User: How does this starting antibody Fv sit on its target, a phosphate ABC transporter substrate-binding protein from Nitrosomonadales?

Starting design: VH: EVQLVQSGAEVKKPGASVKVSCKASGYNSTSSPTHWVRQAPGQGLEWIGYIVMALNFKTYARKFQGRVTMTADTSTSTVYMELSSLRSEDTAVYYCARLYQEGQGDDNYWGQGTLVTVSS VL: DVQVTQSPSSLSASVGDRVTITCRSSQSLLYSGGINLLSWYLHKPGKAPQLLIYEASNRASGVPDRFSGSGSGTDFTLTISSLQPEDFATYYCQQSLNGPITFGQGTKVEIK

Target: MMKLKLKLLSALLALVIGEAHAENVVVIGHAGLSKLNANTVQRIFTGKIIEIDGMHVTAVNHKAGALRDRFLQHYLNQKDDKYTAYWTVRRFIGKGIPPKELSSAAEVINFVQTTPGAIGYIDENELKPDLNVVSR

Predicted complex (target, then binder):
Amino acid sequence: MMKLKLKLLSALLALVIGEAHAENVVVIGHAGLSKLNANTVQRIFTGKIIEIDGMHVTAVNHKAGALRDRFLQHYLNQKDDKYTAYWTVRRFIGKGIPPKELSSAAEVINFVQTTPGAIGYIDENELKPDLNVVSR
Amino acid sequence: EVQLVQSGAEVKKPGASVKVSCKASGYNSTSSPTHWVRQAPGQGLEWIGYIVMALNFKTYARKFQGRVTMTADTSTSTVYMELSSLRSEDTAVYYCARLYQEGQGDDNYWGQGTLVTVSS
Amino acid sequence: DVQVTQSPSSLSASVGDRVTITCRSSQSLLYSGGINLLSWYLHKPGKAPQLLIYEASNRASGVPDRFSGSGSGTDFTLTISSLQPEDFATYYCQQSLNGPITFGQGTKVEIK
């Protein structure tokens, strides 16, 4: 009797703890783009990698917001103000053009699916079976 | 409600230094360049340089390299421009500014200007 | 460095006149997305410069429609279709393709 009630209480605590996980960001790429490690994703989104296996890669961002903040924290360990400043400076010194900014998961998905070499990110809850997840 | 408020006018002797402050309010000044521009009497606008607070990144016009130092205090949203080894030719109105940047609309804000007079 | 050069250095005009000022860049100012990174400013003594035109042809907020900008690449024009008393000032073009940022030398528009 006591052991069963204790197991039930432990299962309730585990469920509560498990449900407190942060929302995940998934990185998606155009069909045929290989799996990428986190360092490669970071270098793509800072313009340090512009080509993978002979294919030009095109990064796309969300506009400023919570999803972008989670992406930047996870992959770049940066806040948005430093990331924005980085690209402002890089643009002024002729070292690249900032990634295009899109407003929704639907726009990012469409861009990634229709543009060879495209890479973007979405919330995991927007994920569909036909999307190429290249990093988690 | 966007404002850039500069420190007051200064009178200096040749060879001295001047430090002009520029406090930003009403926008996020940490990720955007703050430019410094001056106008000497009878002269055009002359770009001095910019600072990006979030990176502590500075670029100076070649003419001012070695004499200008830009610093920032992010806690007060204030940038500083210090010009050393002053000459009479440095007499000018000094402006801090947020200049037009593509992708940010028509944002363009200037401080009220700081007159620096260099005389013996 | 990108240089921009204005013409004329000064001009005299009457209220109601059409005024044209040119700006020539040492390099093309055409940037990604087909935009030209050239701005025009109005500057009066004792006041901060005022943005008139950005991206070569867009009027800034609150700028009267008598001001217009045109041109692409290396050659740009500011036009004031009918000069008003408040338009007597010095005008500057400015490129923002590269830091260092550069201004034209200015065009002083004086009352005739």

Expert: It sits along a helical stretch of the target. Every structure and outcome here is a computed prediction, not a laboratory measurement. Numbering is sequential along each chain.

VH Ser31 rests against target Asp81, Thr84 and Ala85, and VH Ala54 against Asp81 and Lys82. VH Val52 and Leu55 cover target Ala85. Further along, VH Pro33 meets target Thr88, VH Phe57 meets Val89, and VH Tyr50 and Gln101 meet Phe92. Target Arg91 forms a salt bridge with VH Glu102 and hydrogen bonds with the backbones of VL Ser96 and Leu97. VL Tyr31 also touches that arginine and, with VL Ser32, target Ile97.

User: What does VH V52F do?

Expert: The modelled interaction gets much weaker. Valine lies against target Ala85, whereas the phenylalanine candidate cannot be placed reliably. The ring is probably too large for a spot so close to the helix.

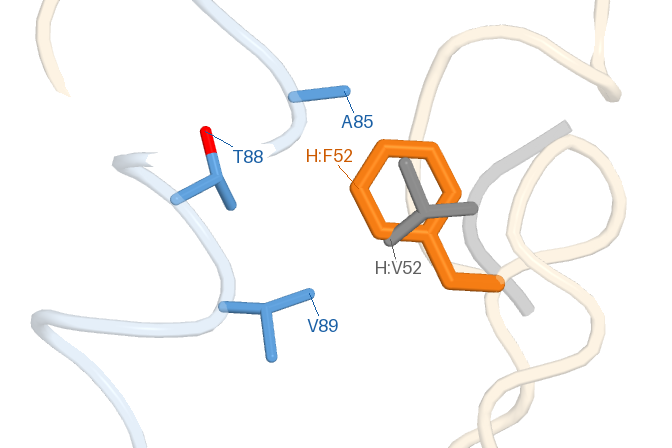
VH V52F near target Ala85, Thr88 and Val89, with the old side chain gray, the new one orange and the target's residues blue. The close-ups each come from a single predicted structure, whose polar contacts are dashed; the text counts only contacts that most of the models share.

User: And VH F57L?

Expert: That is a large predicted loss. Phenylalanine covers target Val89, and leucine yields no dependable binding geometry. Both are hydrophobic, so the ring's reach or flat face may be what matters.

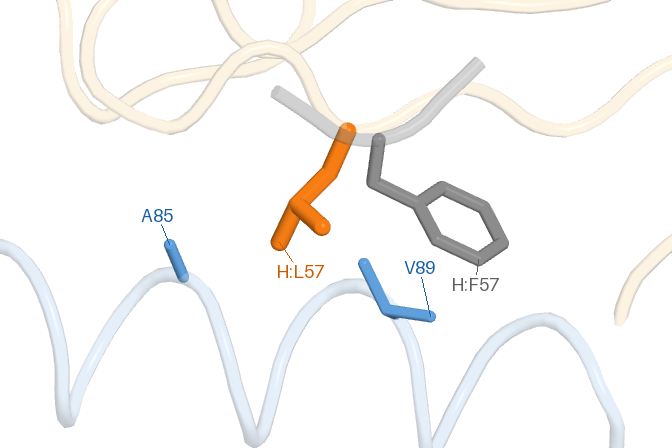
VH F57L beside target Ala85 and Val89.

User: How about VH L55K + VL I101Y?

Expert: Predicted binding is sharply reduced. Beforehand, VH Leu55 contacts target Ala85 and VL Ile101 grazes Phe92; afterwards, the placement is uncertain. A positive charge near target Lys82 or extra bulk near Phe92 could be responsible.

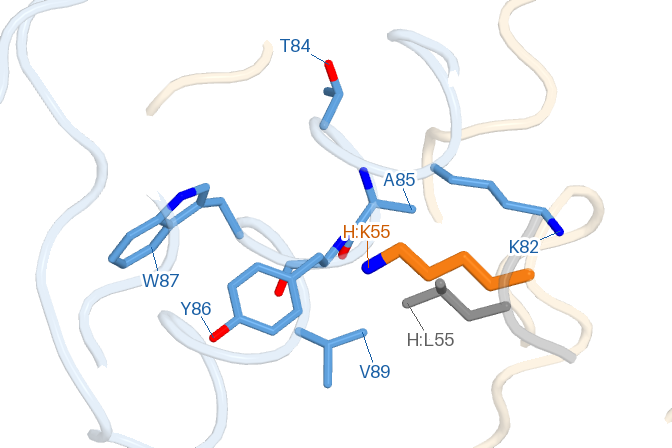
VH L55K, overlaid on the earlier pose, near target Lys82, Ala85 and Val89.

User: What happens with VH A54K + VL S96P?

Expert: The pair brings a large predicted loss, with no trustworthy pose. Lysine replaces a small side chain tucked against target Asp81 and Lys82, where it may not fit. Proline could distort the VL backbone that bonds to target Arg91. Their effects cannot be separated.

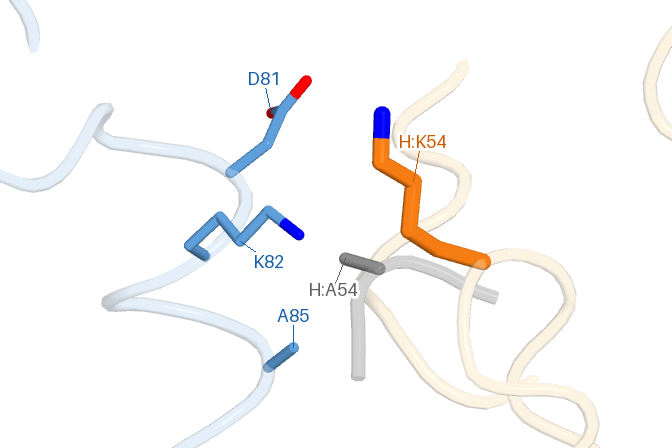
VH A54K with target Asp81, Lys82 and Ala85.

User: And VH S31H + VL L97D?

Expert: The modelled interaction is far weaker, so the starting design remains the incumbent. Histidine may crowd serine's place against target Asp81, Thr84 and Ala85. VL Leu97 bonds to target Arg91 through its backbone, so an acidic side chain need not reach the arginine. Without a reliable pose, both ideas are tentative.

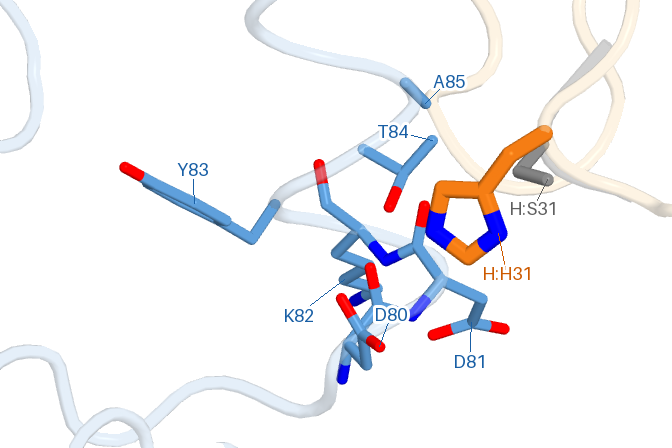
VH S31H, superposed on the earlier pose, near target Asp81, Thr84 and Ala85.

User: What about VH P33L + VH L55I?

Expert: Predicted binding is improved, and this candidate becomes the incumbent. VH Leu33 keeps proline's contact with target Thr88 and also reaches Phe92. VH Ile55 holds target Ala85 and adds Lys82. Elsewhere, VL Gly99 gains a backbone-to-backbone hydrogen bond with target Phe92. Fuller coverage of the helix plausibly helps, though neither swap can take sole credit.

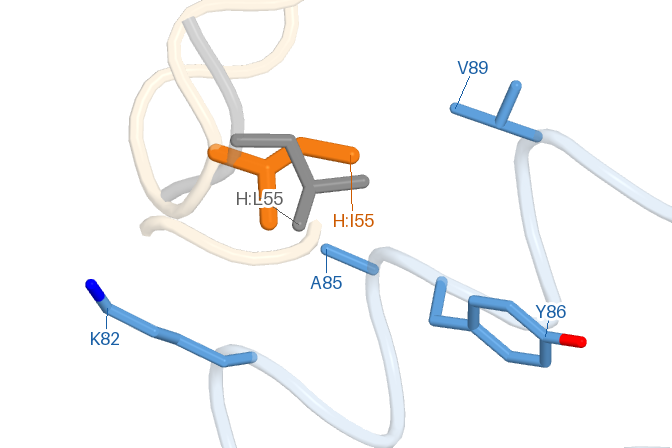
VH L55I among target Lys82, Ala85, Tyr86 and Val89.

User: How does VH K58A + VL Y31R fare?

Expert: It gives a predicted gain, and both swaps carry forward. VH position 58 has no lasting target contact either way. VL position 31 trades its contact with target Ile97 for a positive charge near Arg91, normally unfavorable. VL Ser32 also leaves target Ile97, and VL Ser96 loses its bond to Arg91.

Meanwhile, VH Ser31 exchanges packing against target Asp81 for hydrogen bonds with the Asp81 backbone and Thr88, and VH His35 meets Phe92. These indirect changes may outweigh the losses, but the swapped residues' own contacts do not explain the gain.

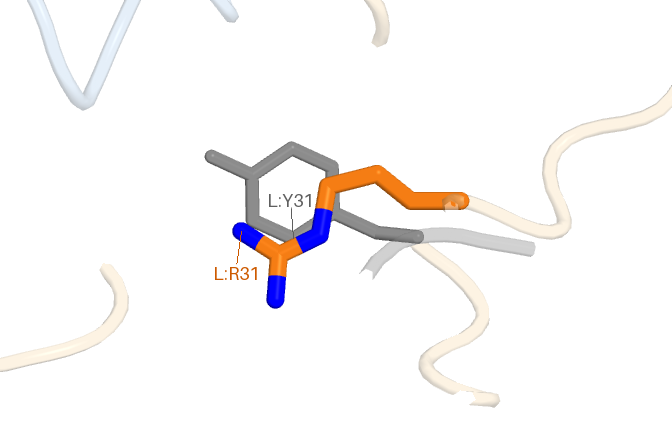
VL Y31R, with the old binder overlaid on the new pose and no target residue near enough to draw.

User: What does VL P100R do?

Expert: The modelled interaction gets stronger, making this the incumbent. Proline has no consistent target contact, and arginine only brushes target Phe92, while VH Ala54 picks up contact with Lys82. So little direct contact explains little. Removing proline may let the loop around VL Gly99 settle better.

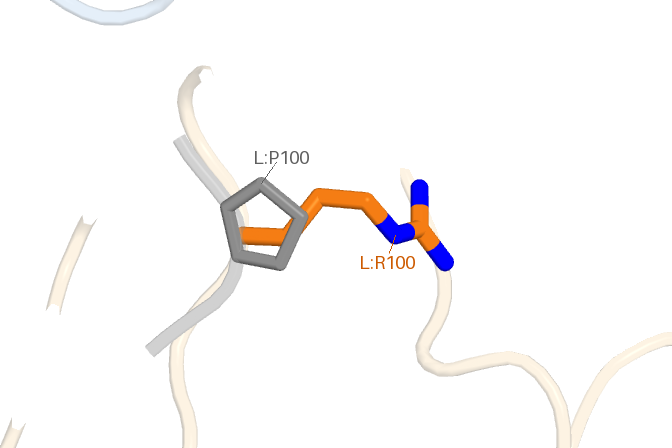
VL P100R, with no target residue close enough to show.

User: And VH L33G + VL G99D?

Expert: Predicted binding is greatly reduced. Glycine at VH 33 gives up target Phe92 and scarcely reaches Thr88. VL Asp99 lies against target Phe92 and Ile93 but lacks the backbone hydrogen bond. Other contacts rearrange, with VH Ala54 leaving target Asp81 and Lys82. Both removing hydrophobic bulk and placing a charge on a nonpolar patch could be costly.

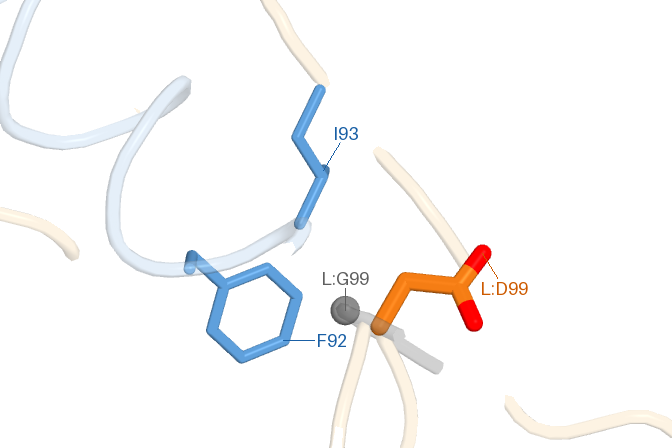
VL G99D beside target Phe92 and Ile93.

User: What about VL G99M alone?

Expert: It causes a large predicted loss. Glycine bonds to the backbone of target Phe92, while methionine leaves the complex without a credible arrangement. Together with the aspartate candidate, this suggests that the close backbone approach leaves little room for a side chain.

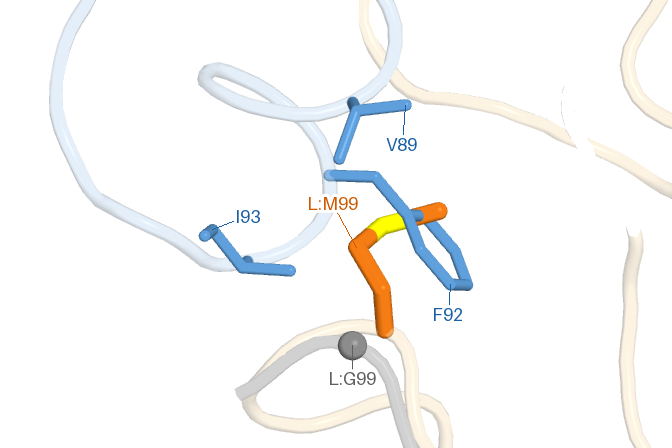
VL G99M, overlaid on the earlier pose, near target Val89, Phe92 and Ile93.

User: How does VL N98I + VL I101Y do?

Expert: The modelled interaction gets much weaker. VL position 98 still only skims target Phe92 and Ile93, and VL 101 still contacts Phe92. However, VH His35 and VL Ser96 both lose that ring. The larger tyrosine may displace its neighbors, although it is never seen as a lone swap.

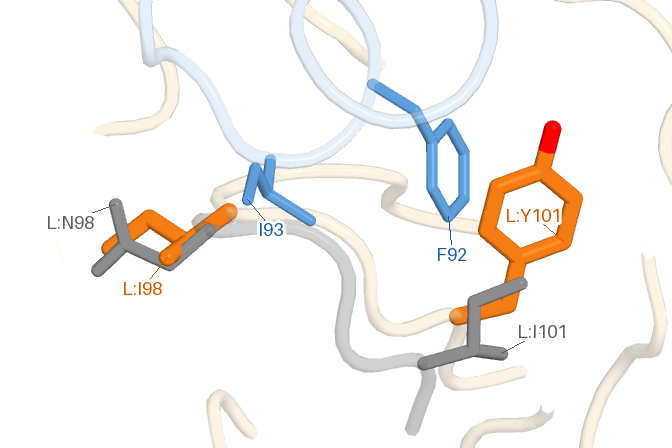
VL N98I + VL I101Y with target Phe92 and Ile93.

User: And VH I55L + VH Q101P?

Expert: Predicted binding is reduced. Leucine keeps the contacts with target Lys82 and Ala85. Proline stays against target Phe92 but cannot supply glutamine's hydrogen bond to the Thr88 backbone. Neighboring VH Glu102 loses its salt bridge with target Arg91 and touches Thr88 instead. Those lost polar links make proline the likelier cause.

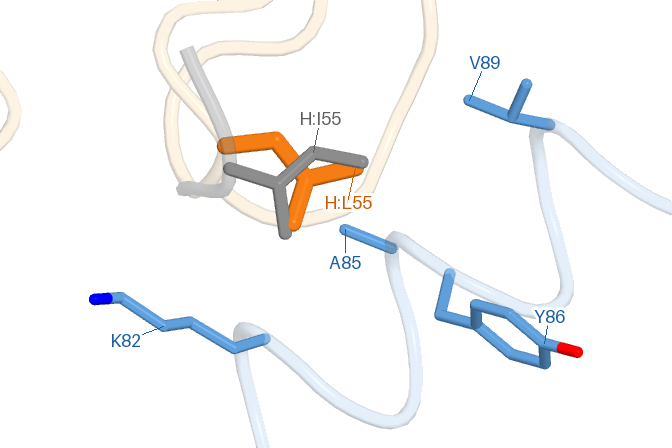
VH I55L near target Lys82, Ala85, Tyr86 and Val89.

User: What comes of VH S31I + VL I101E?

Expert: A large predicted loss follows. VH Ile31 keeps the backbone bond to target Thr88 and the Thr84 contact, but trades Ala85 for Asp81. VL Glu101 still meets target Phe92, while VL Ser96 loses it. Charge against that ring or crowding at VH 31 could explain the result.

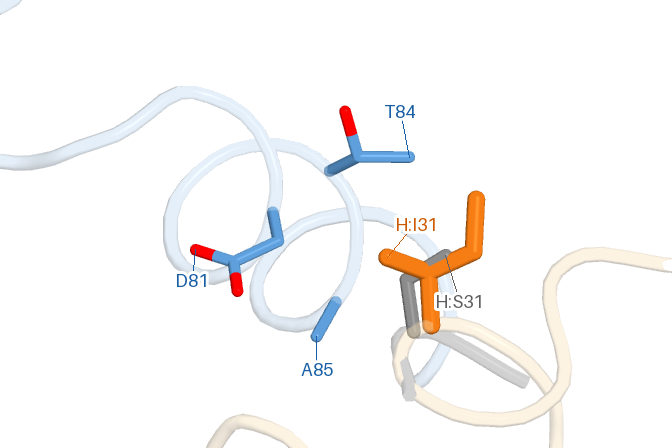
VH S31I beside target Asp81, Thr84 and Ala85.

User: How about VH I55L + VH Q104F?

Expert: Predicted binding is essentially unchanged, so the incumbent stays. Leucine again covers target Lys82 and Ala85, and phenylalanine turns a glancing contact with Thr88 into a fuller one without evident benefit. Unless the swaps offset each other, leucine and isoleucine serve about equally at VH 55.

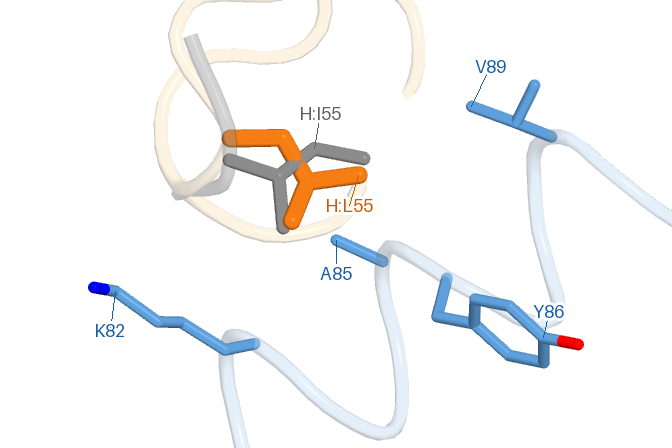
VH I55L with target Lys82, Ala85, Tyr86 and Val89.

User: What does VH S31G do?

Expert: The modelled interaction gets weaker. Serine fits against target Thr84 and Ala85 and bonds through its backbone to Thr88. Glycine loses that bond and only grazes the helix, and VH Ala54 slips off target Lys82. A small side chain probably both fills the space and steadies the loop.

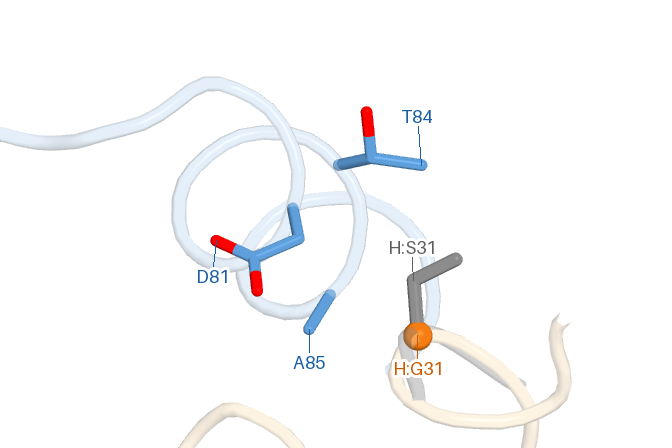
VH S31G near target Asp81, Thr84 and Ala85.

User: And VH Y50M?

Expert: This is a predicted loss. Methionine still touches target Phe92, and VH Ile55 gains Val89. But VH Gln101 loses its bond to target Thr88, VH Glu102 its salt bridge with Arg91, and VL Ser96 its Phe92 contact. The rigid tyrosine may support the surrounding interface better than a flexible chain can.

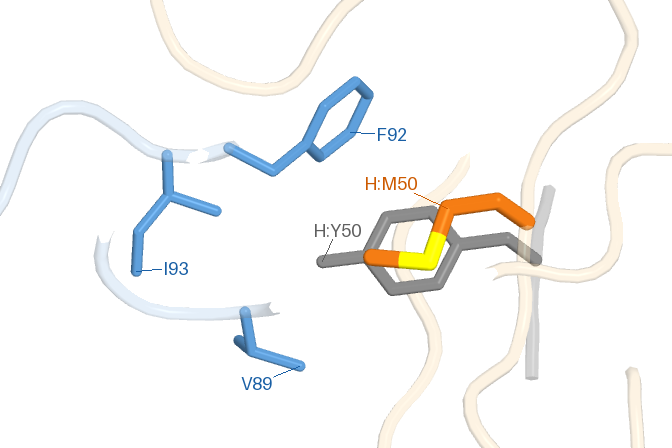
VH Y50M beside target Val89, Phe92 and Ile93.

User: What happens with VH H35L?

Expert: Predicted binding is sharply reduced. Histidine contacts target Phe92, whereas leucine finds no stable partner and the binder shifts. VL Arg31 and Leu37 now reach target Gly94, and Leu37 also meets Ile93, but the VH Gln101 hydrogen bond and VH Glu102 salt bridge disappear. Histidine's flat, polar ring may help shape the seat for target Phe92.

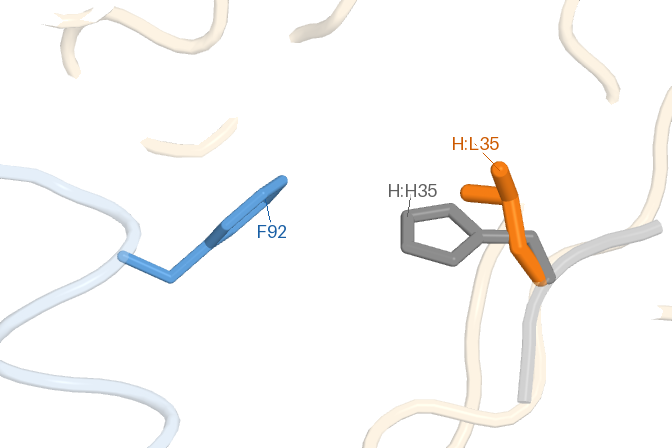
VH H35L with target Phe92.

User: Which design is best overall?

Expert: The incumbent, carrying VH P33L + L55I + K58A and VL Y31R + P100R. Its predicted binding is greatly improved over the start, and its interface is modelled with confidence.

Final design: VH: EVQLVQSGAEVKKPGASVKVSCKASGYNSTSSLTHWVRQAPGQGLEWIGYIVMAINFATYARKFQGRVTMTADTSTSTVYMELSSLRSEDTAVYYCARLYQEGQGDDNYWGQGTLVTVSS VL: DVQVTQSPSSLSASVGDRVTITCRSSQSLLRSGGINLLSWYLHKPGKAPQLLIYEASNRASGVPDRFSGSGSGTDFTLTISSLQPEDFATYYCQQSLNGRITFGQGTKVEIK

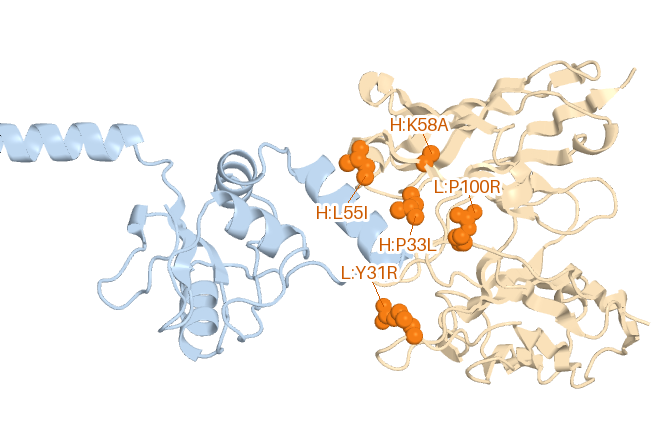
The whole final complex, with the target pale blue, the binder pale orange and side chains that differ from the start as orange spheres.

User: What does this target want from a binder?

Expert: The predictions favor a snug, uncharged enclosure for target Phe92, built from rings at VH His35 and Tyr50, aliphatic chains at VH Leu33 and VL Ile101, and small VL Ser96. Glycine at VL 99 appears to permit the backbone bond to the same residue.

Along the helix, they favor small side chains at VH Ser31 and Ala54, compact VH Val52, isoleucine or probably leucine at VH 55, and aromatic VH Phe57 over target Val89. The polar anchors are VH Gln101 to the target Thr88 backbone and VH Glu102 to target Arg91. Arginine is preferred to proline at VL 100 despite little direct contact.

Single swaps argue against bulk at VH 52 or VL 99, removing the VH 31 side chain, and replacing the rings at VH 35, 50 or 57 with aliphatic chains. Less certainly, paired swaps argue against lysine at VH 54 or 55, large residues at VH 31, tyrosine or glutamate at VL 101, and proline at VH 101 or VL 96.